The target is a bacterial acyl carrier protein.

Target sequence: MATREEIFEKVQAALVDALAVDDDEVTPEATLVGDLGAESIDFLDIVFRLEKGFDISIPRGELFPEDILTSADYVVDGKINEAGLALLKERMPFADLSTFEKNPEVQEFATQLTVQDMCNFVESKLSDAA

Starting nanobody, numbered sequentially along the chain: QVQLQESGGGLVQAGGSLRLSCAASAALSSFNLYGWYRQAPGKERAAAAAANRGGRTVAADSVKGRFTISRDNAKNTVYLQMNSLKPEDTAVYYCAAATRGRLILEYWGQGTQVTVSS

The two are predicted to dock like this:
């Protein structure tokens, strides 16, 4: 079973390679978009690198639940409603959504994701595979 | 309101090639990400290959070297050239796109079936 330190090290390496950043910029608190400069294609590159590096599968919707974020049932005027927030929390137990809840703009969803969230996600995938 | 329409799927023998097309109802310059997802029997939909406006491409390890994404801006069409096809490439292939300024995929086609026989 991979340790938390082994997970962080591989996640850090994937981010360094995908985003062309320095090792020391990749801290647990760093945001992928704001601090590390991720763009939309970089998230796919990161997914592919994590799949290879950990020998796991990351299907559509597991990291970003687009079905919720694009649904007229849950998104009104660009914001996630209370029902949608409850679903996001259920689908994403690995993520800290506390900041997002205060201003739940759909376009800001990806900008709050941190390196820690990515490590938590990978840990959850490895636990399910075991 | 953007519409994506896939075509070019079909039955092909292992080792063969197919080229998928995705016609968009808007100029490709309006997207910052476009690509191809696939859903194999018994599996969930996952990304196969994608490209950005600047021409950078990314691909799943299972298709690297065999699948090439390209585009024709004059025809508002994205292509997926699939070479050296294997039975495990059998799937419904979906075209997807995200508009500029967005980090999530907003638009999806209806899918086209690709079947690779051994």
């Amino acid at each position: 079973m991979a340790t938390r330190e082994e997970i962080f090290e591989k996640v850090q390496a994937a981010l360094v390679d995908a985003l062309a950043v320095d090792d020391d910029e990749v801290t647990p608190e760093a945001t992928l978009v704001g601090d590390l400069g991720a763009e939309s294609i970089d998230f796919l590159d990161i997914v592919f690198r994590l799949e290879k590096g950990f020998d796991i599968s990351i299907p559509r919707g597991e990291l970003f639940p687009e079905d919720i974020l694009t649904s007229a049932d849950y998104v009104v005027d660009g914001k996630i409603n209370e029902a949608g927030l409850a679903l996001l929390k259920e689908r994403m137990p690995f993520a800290d959504l506390s900041t997002f809840e205060k201003n739940p703009e759909v376009q800001e969803f990806a900008t709050q994701l941190t390196v820690q969230d990515m490590c938590n996600f990978v840990e959850s995938k490895l636990s399910d595979a075991a | 309101q953007v519409q994506l329409q896939e075509s070019g799927g079909g039955l092909v023998q292992a080792g063969g090639s197919l080229r998928l097309s995705c016609a968009a109802s808007a100029a490709l310059s309006s997207f910052n990400l476009y690509g191809w997802y696939r859903q194999a029997p018994g599996k969930e939909r996952a990304a196969a290959a994608a490209a950005n406006r600047g021409g950078r491409t990314v691909a799943a390890d299972s298709v690297k070297g065999r699948f090439t994404i390209s585009r024709d801006n004059a025809k508002n069409t994205v292509y997926l050239q699939m070479n050296s096809l294997k039975p495990e490439d059998t799937a419904v292939y979906y075209c997807a796109a995200a508009t500029r300024g967005r980090l999530i995929l907003e638009y999806w086609g209806q899918g086209t079936q690709v079947t690779v026989s051994s």

Every structure here is predicted, and every verdict on binding is computed from those models rather than measured.

## Mutant 1: position 103

Does L103→Y in the binder sacrifice predicted binding strength? No, strength improves. In CDR3, the leucine rests against the target's E39, S40 and A110. Tyrosine keeps these partners and also reaches the target's V33 and F43, so its larger aromatic ring probably fills a partly hydrophobic site more completely. This mutant becomes the template, the design on which further mutations are made.

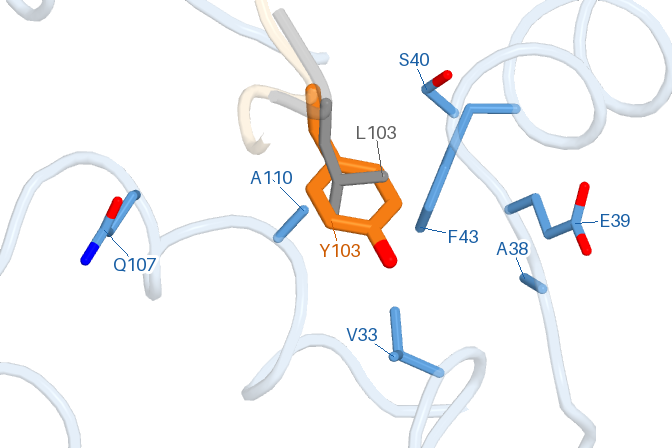
L103→Y, with the old side chain gray, the new one orange, and target residues including V33, E39, S40, F43 and A110 blue. Dashes in these pictures mark polar contacts in a single prediction; the discussion ignores those that don't recur across predictions.

## Mutant 2: position 102

If we make R102→T, do we lose predicted affinity? No, affinity is kept. This CDR3 arginine only grazes the target's S40 and Q107, while threonine lies against Q107 and makes a backbone hydrogen bond to S40. Elsewhere, binder Y103 and L105 gain contacts with target R60, binder R45 loses its packing there, and binder L33 leaves target L44. The exchanges appear to balance, and the template stays.

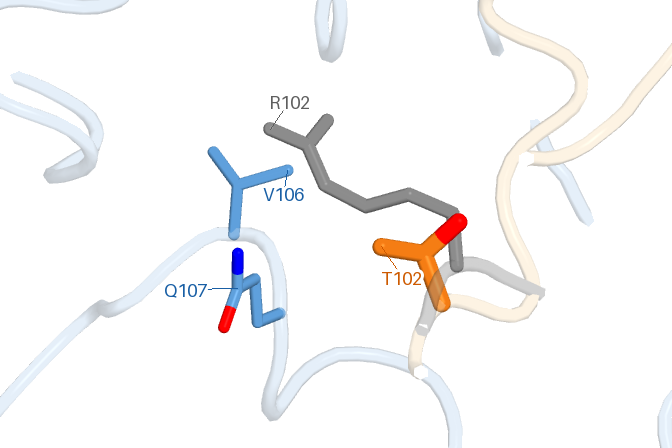
R102→T beside target V106 and Q107.

## Mutant 3: position 101

Does G101→A hurt the binder's modelled binding? No, binding is essentially unchanged. Neither residue makes a lasting contact with the target from this CDR3 position. The loop seems to tolerate an added methyl group without profiting from it, and we keep G101.

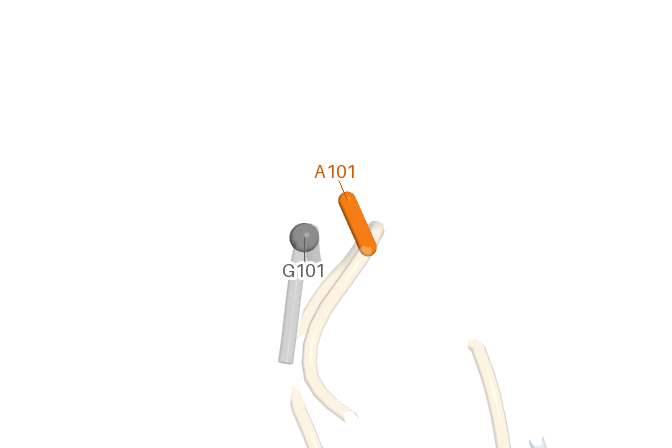
G101→A, with no target residue near enough to draw.

## Mutant 4: positions 52, 58, 59 and 106

Does N52→A + V58→Y + A59→V + E106→L sacrifice computed binding strength? Yes, a great deal of it. In the template's CDR2, N52 sits against target I41, and V58 against I41, D45 and F48. Binder A59 and, in CDR3, E106 only brush target F48 and T70, respectively.

The mutant cannot be placed reliably on the target, so there are no new contacts to read. A bulky tyrosine may crowd the helical surface that valine fits, but we cannot separate its effect from the others. None of these mutations is kept.

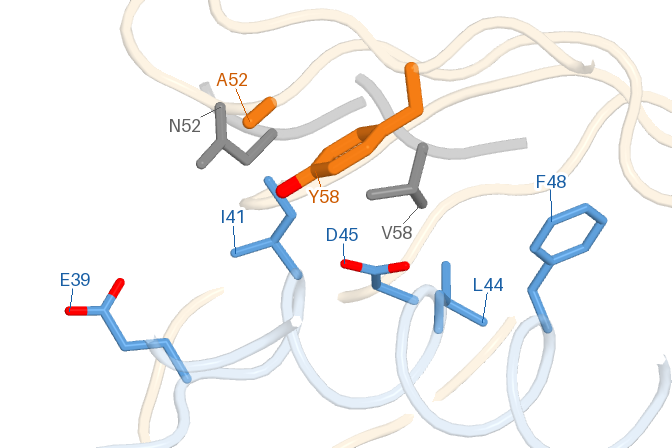
V58→Y and N52→A, two of the four mutations, near target E39, I41, L44, D45 and F48.

## Mutant 5: position 102

If we make R102→K, is affinity predicted to fall? No, it holds. Lysine retains the positive charge and settles against target Q107, which arginine only skims. Since uncharged threonine does about as well, the charge seems to contribute little. The template is unchanged.

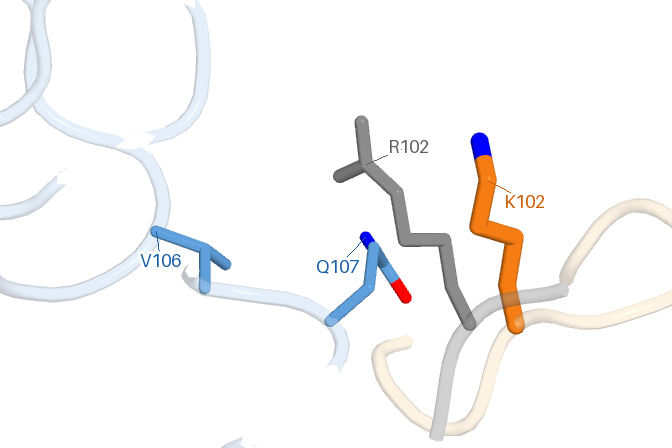
R102→K next to target V106 and Q107.

## Mutant 6: position 104

Does I104→L hurt predicted binding? No, binding is much the same. The CDR3 isoleucine lies against the target's helical residues E66 and L69. Leucine gives up E66 but keeps L69, suggesting that the hydrophobic contact matters more than the exact branching. We stay with I104.

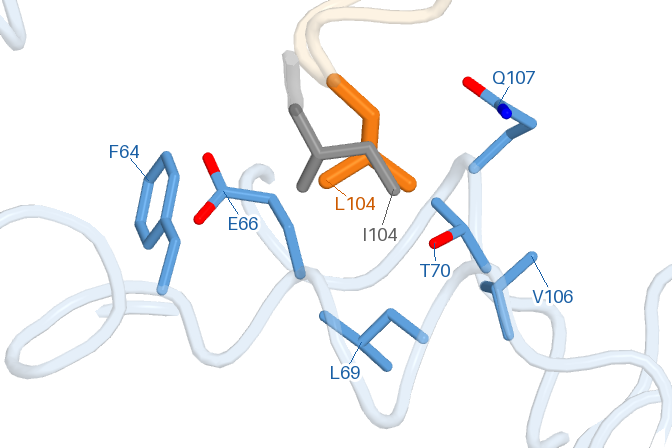
I104→L among target residues including F64, E66, L69 and T70.

## Mutant 7: position 104

Does I104→V sacrifice modelled binding strength? No, strength is preserved. Although one carbon smaller, valine still meets target E66 and L69, and it also touches T70. The site evidently accepts several branched aliphatic side chains with no clear preference, so the template stands.

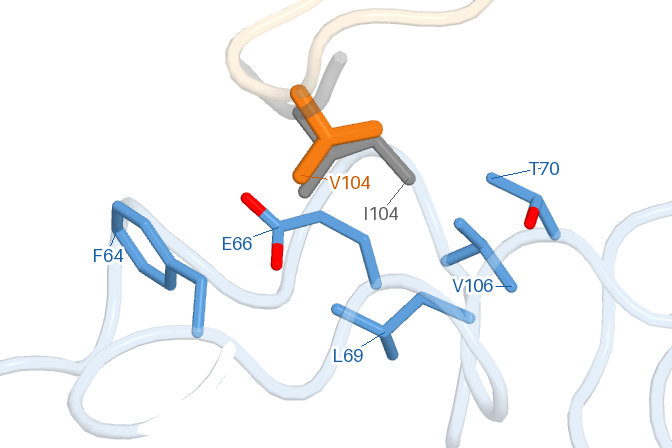
I104→V near target F64, E66, L69, T70 and V106.

## Mutant 8: position 58

If we make V58→R, do we lose computed affinity? Yes, affinity falls. Arginine keeps valine's contacts with target I41, D45 and F48 and even adds a salt bridge to D45. Other contacts shift too: binder R56 gains a salt bridge to target E39, binder N32 loses a hydrogen bond to target S40, and the binder's contacts around target R60 rearrange.

The new salt bridges do not account for a decline. Possibly a long, charged side chain is costly to bury beside hydrophobic I41 and F48, where compact valine fits easily. V58 remains.

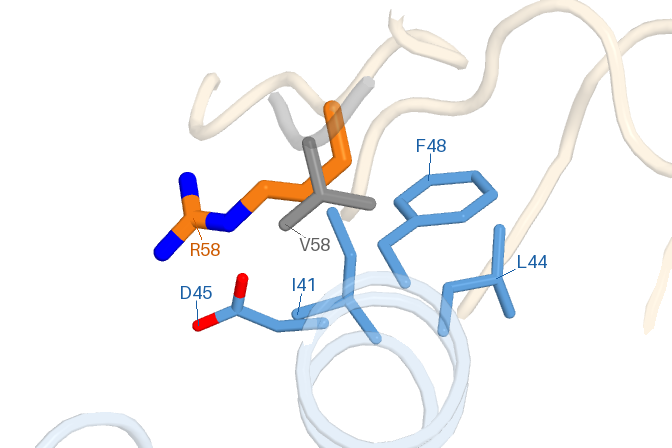
V58→R against target I41, L44, D45 and F48.

## Mutant 9: positions 33, 56, 102 and 105

Does L33→F + R56→G + R102→K + L105→F hurt the binder's predicted binding? Yes, it hurts badly. In CDR1, L33 touches target S40, I41 and L44, whereas F33 retains only S40. In CDR2, R56 lies along target I41 and forms salt bridges with D42 and D45, while glycine has only a glancing contact with I41.

In CDR3, K102 makes a backbone hydrogen bond to target S40 and meets Q107. F105 reaches target L44, where L105 merely skirted E66 and T70. R102→K is neutral alone, and the lost contacts make positions 33 and 56 the likelier culprits, though this mutant cannot divide the blame. We discard it.

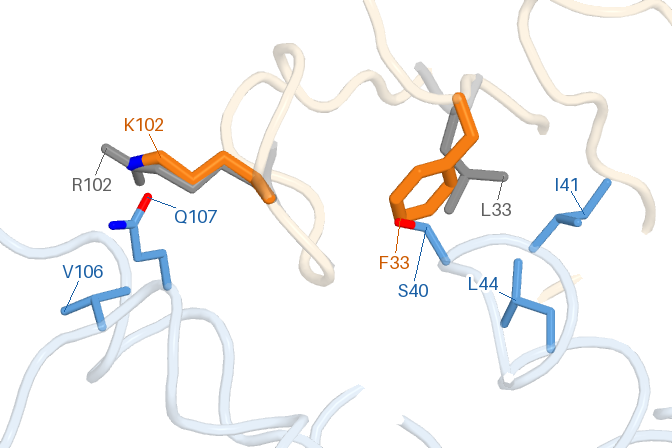
L33→F and R102→K, two of the four mutations, with target S40, I41, L44, V106 and Q107.

## Mutant 10: position 56

Does R56→S sacrifice predicted binding strength? Yes, strength is sacrificed. Serine is too short to lie along target I41 and has no charge to pair with D42 and D45. Arginine seems to suit this acidic helix by offering both an aliphatic stem and a positive tip. Glycine also lacks both, so this probably explains part of the previous mutant's decline. R56 stays.

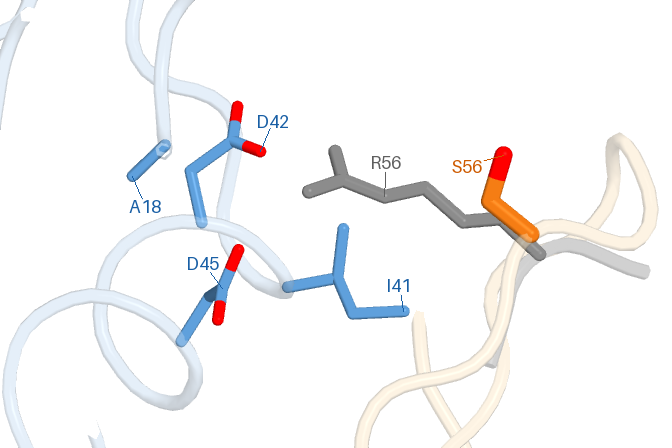
R56→S near target A18, I41, D42 and D45.

## Mutant 11: position 34

If we make Y34→W, do we lose modelled affinity? No, we gain it. Neither aromatic residue at this CDR1 position touches the target consistently, so the contacts do not explain the gain. Tryptophan might support the binding loops from within the nanobody, but that is conjecture. W34 joins Y103 in the template.

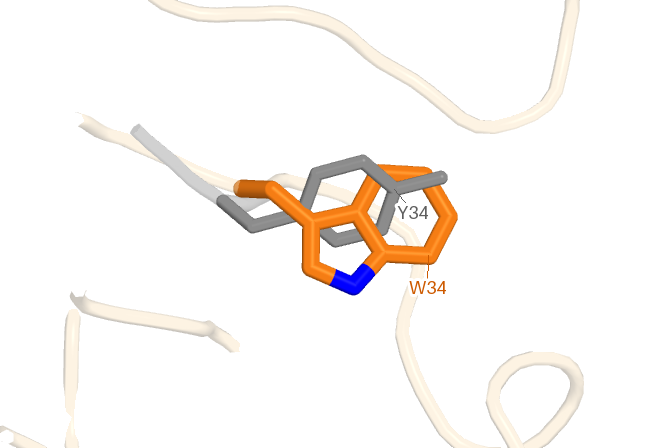
Y34→W, with no target residue close enough to be shown.

## Mutant 12: position 102

Does R102→S hurt computed binding? No, it helps. In the current template, R102 rests on target Q107. Serine only brushes Q107 and S40, while binder E106 gains a contact with target T70.

A small residue may let CDR3 settle more favorably. However, threonine, also small, was neutral, as was lysine, both before W34 was introduced. The reason is therefore uncertain. S102 is carried forward.

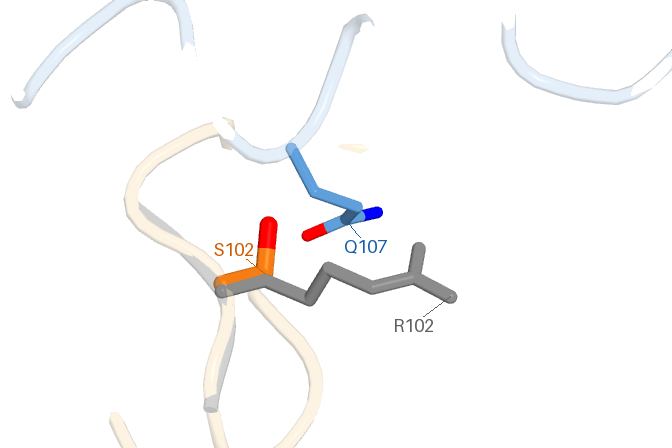
R102→S beside target Q107.

## Mutant 13: positions 32, 99, 105 and 106

Does N32→E + T99→D + L105→F + E106→A sacrifice predicted binding strength? No, strength improves. Position 32 in CDR1 grazes target S40 before and after, and position 99 in CDR3 has no stable contact either way. A106 loosens the hold that E106 had on target T70.

The clearest new contact comes from F105, which packs against target L44, whereas L105 only brushed E66. Binder L33 meanwhile lets go of L44. An aromatic ring covering this hydrophobic residue is a plausible source of the gain, but the mutations arrive together, and L105→F was also part of the much poorer mutant 9. All four enter the template.

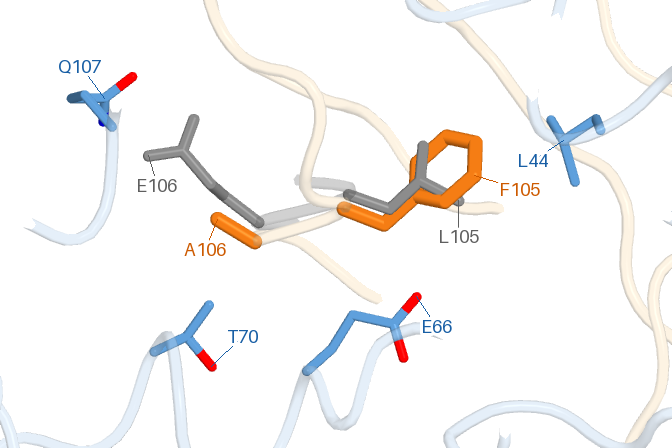
L105→F and E106→A, two of the four mutations, near target L44, E66, T70 and Q107.

## Mutant 14: position 32

If we make E32→S, do we lose predicted affinity? No, affinity is kept. Glutamate's faint contact with target S40 disappears at no evident cost. The previous gain thus seems not to require a negative charge here. With no advantage to serine, the template retains E32.

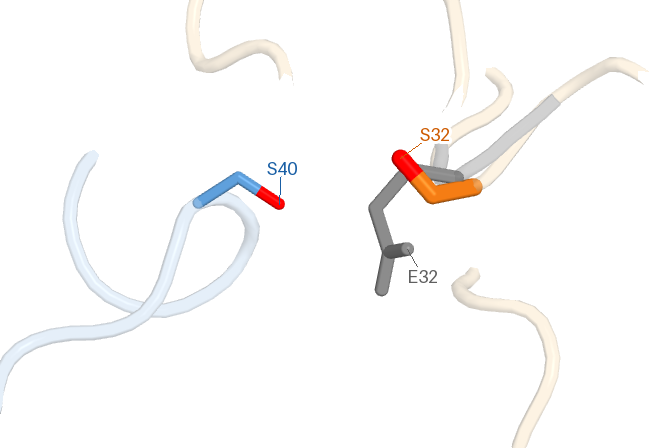
E32→S near target S40.

## Mutant 15: position 104

Does I104→G hurt modelled binding? Yes, it hurts. Glycine loses target L69 and scarcely reaches E66. Binder Y103 picks up target F64 but loses a hydrogen bond to the backbone of target A38. Binder A106 gains packing on target T70, and binder R45 loses it on target R60.

Isoleucine, leucine and valine all touch L69 and perform alike, so a hydrophobic side chain is probably what this position needs. Glycine may also make the loop too flexible. We keep I104.

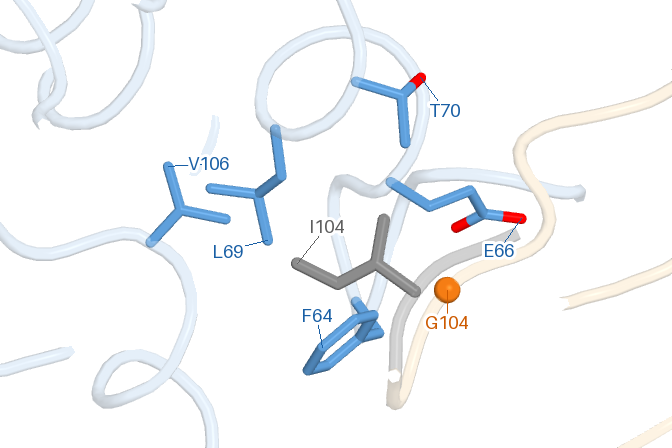
I104→G with target F64, E66, L69, T70 and V106.

## Mutant 16: position 105

Does F105→D sacrifice computed binding strength? Yes, strength drops. Aspartate abandons target L44 and forms a salt bridge with target R60. It also touches target E66 and makes a backbone hydrogen bond to it, which brings like charges close together. Binder L33 regains L44 and binder I104 meets target F109, but framework residues R45 and W108 lose their packing against R60.

The new polar contacts apparently cannot repay the lost packing and the likely repulsion from E66. F105 remains in the template.

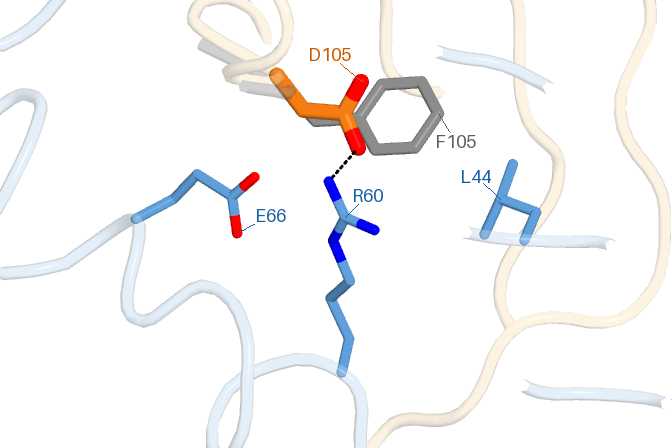
F105→D among target L44, R60 and E66.

## Mutant 17: position 57

If we make T57→W, is affinity expected to fall? No, it stays about level. Despite its size, tryptophan only skims target I41 from this CDR2 position, just as threonine does. Binder A50 gains a contact with target L44, with no clear benefit. The extra bulk seems to find little to hold, and T57 stays.

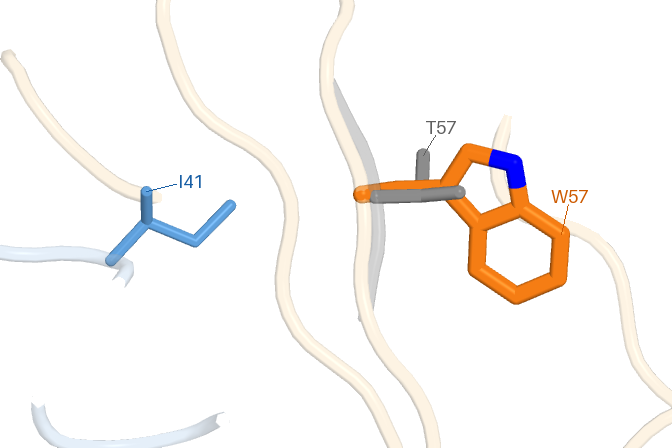
T57→W beside target I41.

## What this target wants from a binder

The best design overall is mutant 13, which is predicted to bind far better than the starting nanobody and has a confidently modelled interface. It carries N32→E + Y34→W + T99→D + R102→S + L103→Y + L105→F + E106→A.

Final sequence: QVQLQESGGGLVQAGGSLRLSCAASAALSSFELWGWYRQAPGKERAAAAAANRGGRTVAADSVKGRFTISRDNAKNTVYLQMNSLKPEDTAVYYCAAADRGSYIFAYWGQGTQVTVSS

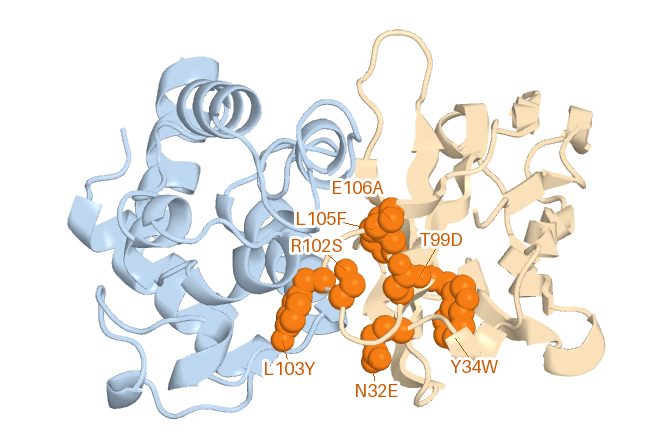
The final complex, with the target pale blue, the binder pale orange, and side chains that differ from the start as orange spheres.

The predictions favor hydrophobic coverage from CDR3. Binder position 103 prefers tyrosine to leucine, reaching target V33, F43 and A110 and hydrogen bonding to the backbone of A38. Position 104 needs a side chain such as isoleucine, leucine or valine against target L69. At 105, phenylalanine on target L44 does better than aspartate.

Along the target's helical stretch from S40 to F48, the models favor arginine at binder position 56 to pair with D42 and D45, and compact valine at 58 against I41 and F48. Binder L33 and N52 also rest on I41. The framework completes the interface, although no mutant alters it: binder Y37, R45 and W108 meet target R60, binder A47 and A60 meet target F48, and binder D61 pairs with target K52.

Tryptophan at binder position 34 and serine at 102 are also favored, for reasons the contacts leave unclear, while positions 32, 57 and 101 tolerate the substitutions tried. The predictions argue against stripping the side chain from 56 or 104, and against trading hydrophobic residues for new salt bridges with R58 or D105.